Shaping a nanobody for an acidic helical surface

The site on this target, a plasmid stabilization protein from the Bacteroidota/Chlorobiota group, mixes greasy side chains with acidic ones, mostly along helices. A binder must cover the former without stripping water from charges it cannot pair. All structures and outcomes here are computed predictions, untested by experiment.

Target sequence: MKEVQWTETAKKTLQETSDFILELWNSNVNDGFVEQLEYRINQLQNNPELGTAFQNTQIRKLVIHKTVSLFYTNTPKYIKLLVIWDNRQNSDKLLDKLTDANKR

Starting nanobody: EVQLVESGGGLVQPGGSLRLSCAASGFSLSAVKRIGWVRRAPGKGEELVAYIWTGLRLTWYADSVKGRFTISADISKNTAYLQMNSLRVEDTAVYYCARVLGLEERRIQYDYWGQGTLVTVSS

Co-folded model of the target and the binder:
Amino acid sequence: MKEVQWTETAKKTLQETSDFILELWNSNVNDGFVEQLEYRINQLQNNPELGTAFQNTQIRKLVIHKTVSLFYTNTPKYIKLLVIWDNRQNSDKLLDKLTDANKR
Amino acid sequence: EVQLVESGGGLVQPGGSLRLSCAASGFSLSAVKRIGWVRRAPGKGEELVAYIWTGLRLTWYADSVKGRFTISADISKNTAYLQMNSLRVEDTAVYYCARVLGLEERRIQYDYWGQGTLVTVSS
């Protein structure tokens, strides 16, 4: 089972995405999102190549919920979580956040 | 019926350590996705000190306590903990554990809290 590393950007975007879901929906929907995220991360730990390649880079995208995706890379040591993103947010910021997360 | 009970506070000298406990009853701590510690000192508003995503085991700390405090959760004991090391006078406060619903720029949303446990750091 491969280890997971949470980047600071992934931690921040988890919080932002959770808050976004709470604003649009409610705590029940947010709890469901968190449960699904937990499940999908466990799947990645058993199958790091589960997500799809993003824009022909080493970044992979894994859909967590219909509008929310997890962006990650599979490094030799661990699965590096980069960004959690609801696609109804401003997409111009996604590439900036991926760049920042990938720099470490 | 549904309760969070804080314990472990007390009087301690600067540089000392305390371990706070937050025992949950009437519900499973695993059903609370994010639990945290909030403190209130006289003349100050509430400050979110730390929280943990219970299933993800992801922790967060306020800059004021980072490196000194450690939050954890033991699902089998239905209890969350805050280990406080290198305590300072400015850490004096009543500490509450709470379910953390969300964080906004100026407001933290909670729906359950205990009665708090007093931590006094004084020489």

Numbering is sequential along each chain, with no antibody scheme. Each variant is made from and compared with the template, the best design so far, and its substitutions carry forward only if it becomes the new template.

Does L56T+L58F damage the interface? Yes, predicted binding suffers greatly. In the template's CDR2 loop, Leu56 rests against target Trp6 and Glu38, and Leu58 against target Trp6 and Lys11. The variant has no reliable placement. Smaller, polar threonine or bulkier phenylalanine could spoil the fit, but their effects cannot be separated.

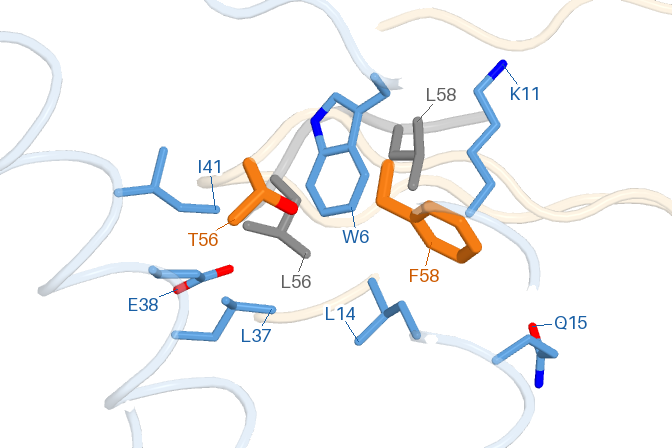
L56T+L58F near target Trp6, Lys11 and Glu38, with old side chains gray, new ones orange and target residues blue. Only one of the repeated predictions is pictured each time, with dashes for its possible hydrogen bonds; the text follows the consensus of the predictions, so the two can differ.

True or false: would W53F favor binding? False; it is predicted to disfavor binding strongly. Binder Trp53 lies across target Leu14, Ser18 and Val34, and with phenylalanine no convincing complex forms. The smaller ring probably covers too little of this largely nonpolar patch.

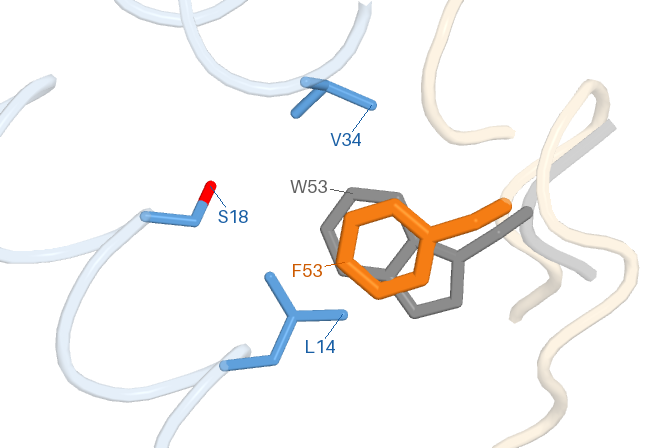
W53F beside target Leu14, Ser18 and Val34.

Would dropping R34H+L103E mean missing a better binder? No, expected binding declines steeply. Binder Arg34 only grazes target Gln15, Ser18 and Asp19, while binder Leu103 touches that Gln15 and makes a backbone hydrogen bond with Asp19. The new contacts are uncertain, but removing a positive charge and adding a negative one plausibly suits the aspartate poorly.

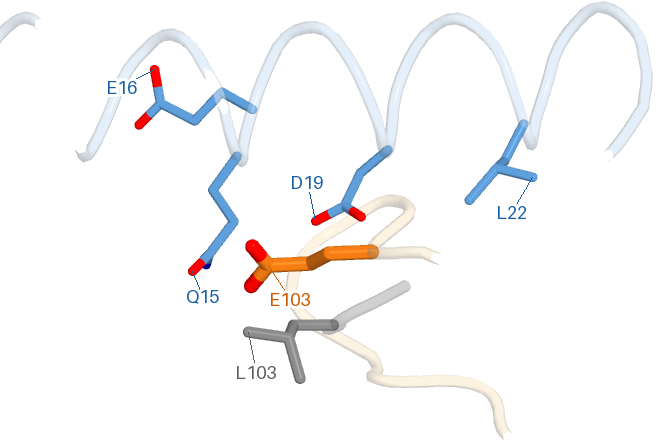
L103E laid onto the template's pose, near target Gln15, Glu16, Asp19 and Leu22.

Is the Y51I variant a stronger or weaker candidate? Far weaker, by prediction. Binder Tyr51 hydrogen-bonds to target Gln15, which an isoleucine side chain cannot do. Losing that bond, or the ring supporting it, may be why the variant finds no dependable position.

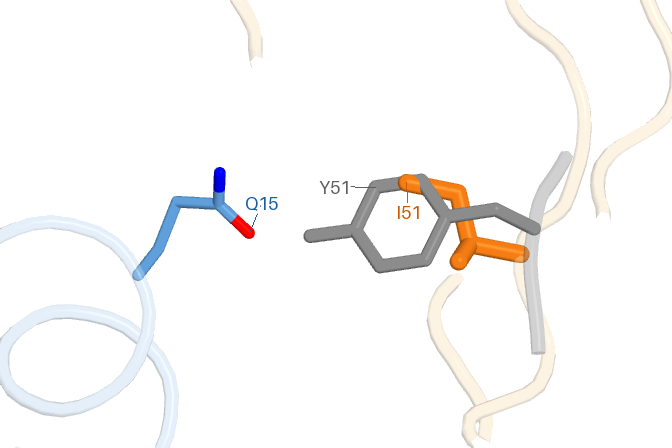
Y51I beside target Gln15.

How does predicted affinity change with K33N+R99N+L101S? It falls sharply. Binder Lys33 lies along target Asp31, Val34 and Glu35, forming a salt bridge with the last. Binder Arg99 pairs with target Asp31, and binder Leu101 skims target Leu22 and Ser27. The variant's arrangement is unresolved, and losing both positive charges is a likely but unisolated cause.

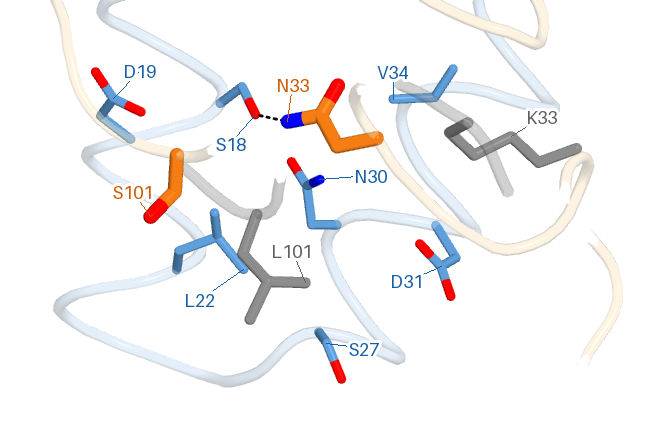
K33N+L101S near target Leu22, Ser27, Asp31 and Val34.

Is L103V an upgrade? Yes, a large predicted upgrade, and it becomes the template. In CDR3, valine keeps leucine's contact with target Gln15 and the backbone hydrogen bond to target Asp19. Binder Glu104 now lies against that aspartate despite their like charges. These contacts do not readily explain the gain.

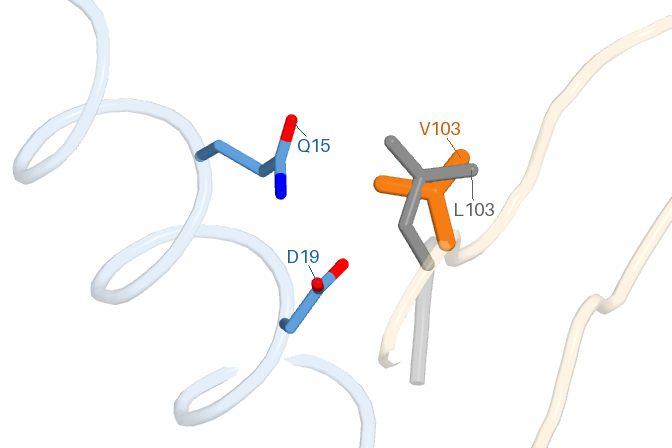
L103V beside target Gln15 and Asp19.

Does G102N harm the interface? Yes, modelled binding suffers badly. Binder Gly102 only brushes target Asp19 and Leu22, whereas asparagine presses against both, and binder Glu104 loses its close charge encounter with that aspartate. These changes look helpful, so the cost may lie in giving up glycine's backbone freedom.

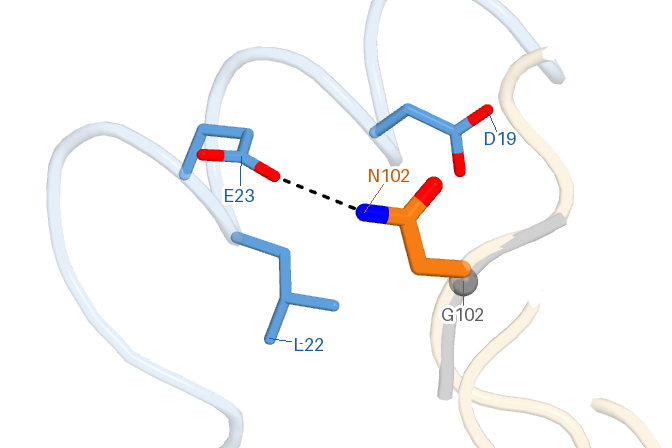
G102N near target Asp19, Leu22 and Glu23.

Is it true that G55S would favor binding? No, it is expected to disfavor binding heavily. Binder Gly55 sits just within reach of target Glu38, and the serine variant cannot be placed with confidence. This part of CDR2 may need a bend that glycine permits, or lack room for a side chain.

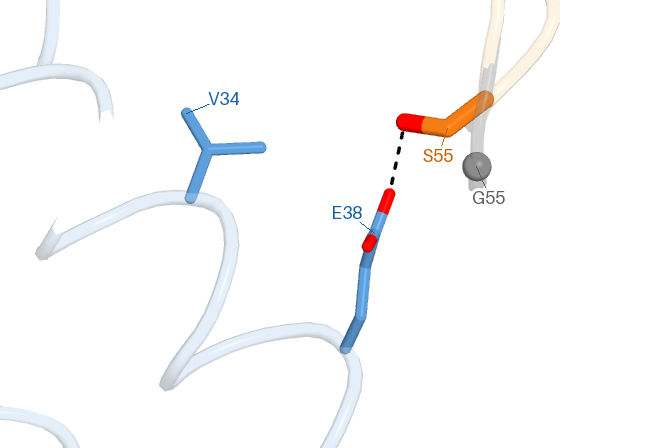
G55S near target Val34 and Glu38.

Would leaving W53N+R99Y off the panel sacrifice a better binder? No, computed binding drops steeply. The binder gives up both its ring against target Leu14, Ser18 and Val34 and its salt bridge to target Asp31, and no clear binding mode remains. Either loss could be responsible.

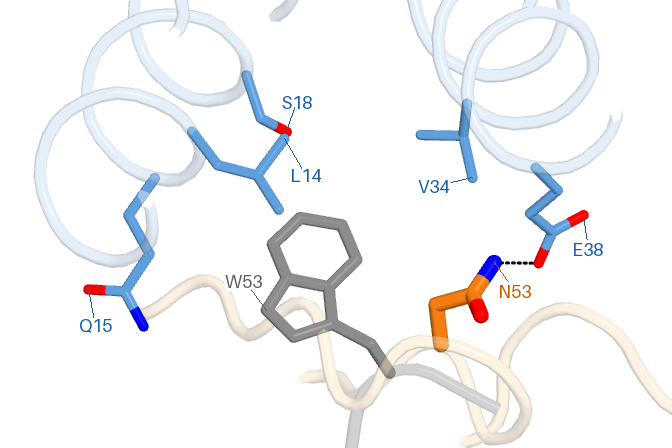
W53N near target Leu14, Ser18 and Val34.

Does G55Y+Q109L make a stronger or weaker candidate? A much weaker one, the prediction suggests. Binder Gly55 and Gln109 make only glancing contact with target Glu38 and Leu22, respectively, and the variant's contacts are undetermined. The result fits a need for glycine at 55, although Q109L may contribute.

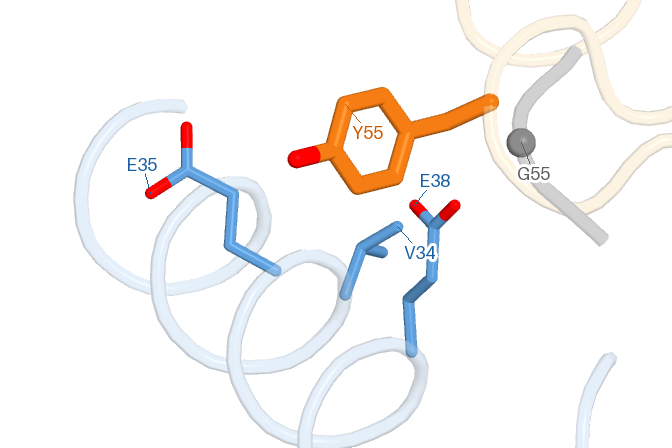
G55Y near target Val34, Glu35 and Glu38.

What does G102Y do to predicted affinity? It falls. Tyrosine leans on target Asp19, which glycine hardly reaches, while binder Lys33 loses a salt bridge to target Glu38. Tyrosine costs less than the smaller asparagine, so altered loop shape seems a better explanation than bulk alone.

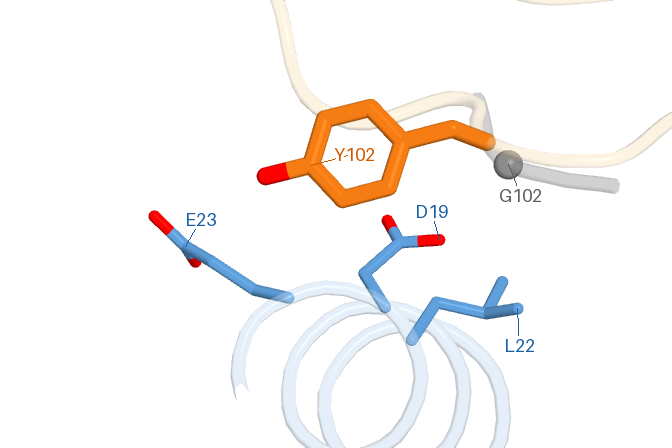
G102Y near target Asp19, Leu22 and Glu23.

Is L56F+G102S an upgrade? No, a large predicted downgrade. Binder Phe56 adds target Leu14 and Leu37 to leucine's contacts, and binder Ser102 gains a hydrogen bond to target Asp19. Binder Val32 now meets target Val34 and Glu38, while binder Lys33 leaves target Val34 and Glu35 and shifts its salt bridge to target Asp31. The added contacts may come at the price of a disturbed fit, though neither substitution can be singled out.

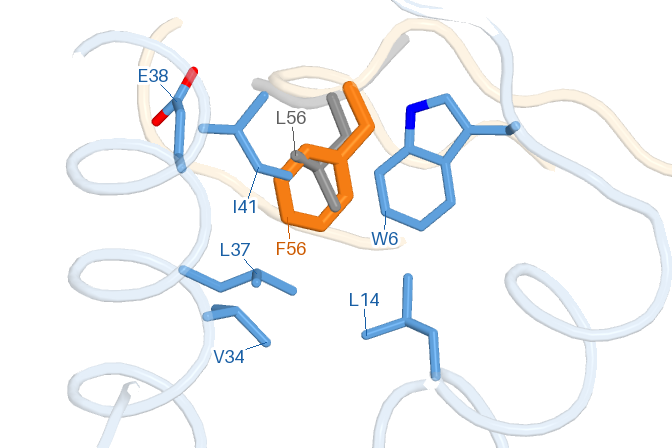
L56F near target Trp6, Leu14, Leu37 and Glu38.

Does L58V+E104S damage the interface? No, it is predicted to benefit binding, and both substitutions join the template. Binder Val58 retains the contacts with target Trp6 and Lys11, while binder Leu56 now also reaches target Leu14 and Leu37. At 104, serine scarcely touches target Asp19, shedding glutamate's packing and backbone hydrogen bond but also its like charge. Reduced repulsion and closer CDR2 packing are both plausible contributors.

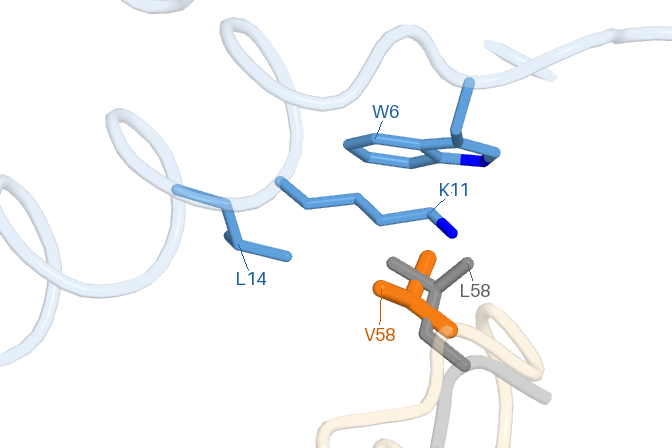
L58V near target Trp6, Lys11 and Leu14.

True or false: would K33G+R34K+R99K favor binding? False; modelled binding weakens. Binder positions 33 and 99 lose steady contact, including their respective salt bridges to target Glu35 and Asp31. Binder Arg34, which in this template pairs with target Asp19, becomes a lysine that touches and hydrogen-bonds to target Gln15. The lost charge pairs probably matter, and lysine does not reproduce arginine's contacts here.

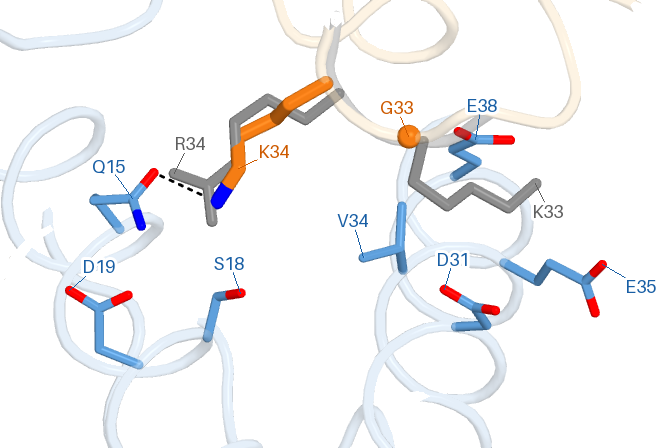
K33G+R34K near target Gln15, Asp19, Asp31 and Glu35.

Would dropping V32L+E105G+I108Y mean missing a better binder? Yes, it is predicted to bind better and becomes the template. None of the three original residues contacts the target steadily, nor does the new Leu32. Binder Gly105, however, gains a backbone hydrogen bond to target Glu23, and binder Tyr108 hydrogen-bonds to target Gln15. Binder Ser104 now touches target Leu22 and bonds to target Glu23, while binder Val103 shifts its packing from target Gln15 to Asp19. This broader CDR3 network may explain the gain, with no single substitution credited.

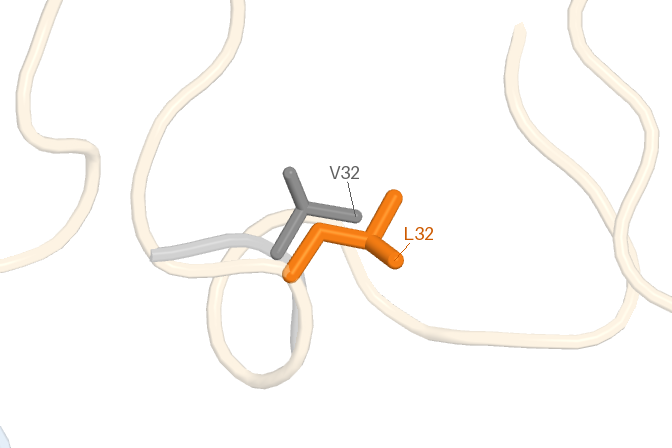
V32L, with no target residue close enough to be drawn.

Is R99K+L101W a stronger or weaker candidate? Far weaker, as computed. Lysine hardly reaches target Asp31, arginine's salt bridge partner, and tryptophan sits against target Ser27 where leucine met target Leu22. Binder Ser104 also loses that Leu22, and binder Gly105 its bond to target Glu23. Shorter reach, added bulk or both may unsettle CDR3.

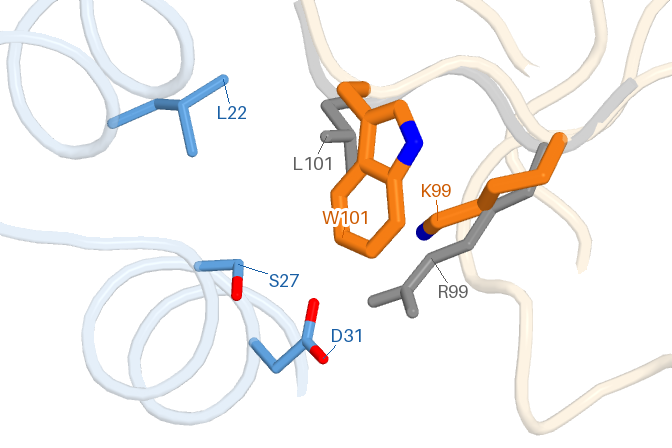
R99K+L101W near target Leu22, Ser27 and Asp31.

The best design overall carries V32L+L58V+L103V+E104S+E105G+I108Y. Its modelled interface is confident, and it is predicted to bind far better than the start.

Final sequence: EVQLVESGGGLVQPGGSLRLSCAASGFSLSALKRIGWVRRAPGKGEELVAYIWTGLRVTWYADSVKGRFTISADISKNTAYLQMNSLRVEDTAVYYCARVLGVSGRRYQYDYWGQGTLVTVSS

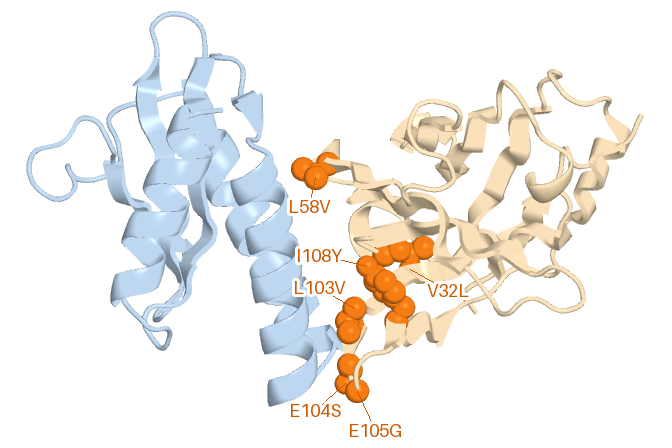
The final complex, with the target pale blue, the binder pale orange and side chains that differ from the start as orange spheres.

What does this target want from a binder? The predictions favor a nonpolar CDR2 surface, with the large Trp53 ring over target Leu14 and Val34, and aliphatic Leu56 and Val58 against target Trp6. Around it they favor positive side chains: Lys33 for target Glu35 or Glu38, Arg34 for target Asp19 and Arg99 for target Asp31. Binder Tyr51 and Tyr108 supply hydrogen bonds to target Gln15.

In CDR3, they favor Leu101 and the compact Val103, Ser104 and Gly105 along target Asp19, Leu22 and Glu23. They argue against replacing binder Gly55 or Gly102 and against shrinking Tyr51 or Trp53. Less directly, through combined substitutions, they discourage removing the salt bridges, placing acids near target Asp19, or putting aromatic rings at binder positions 56, 58 and 101.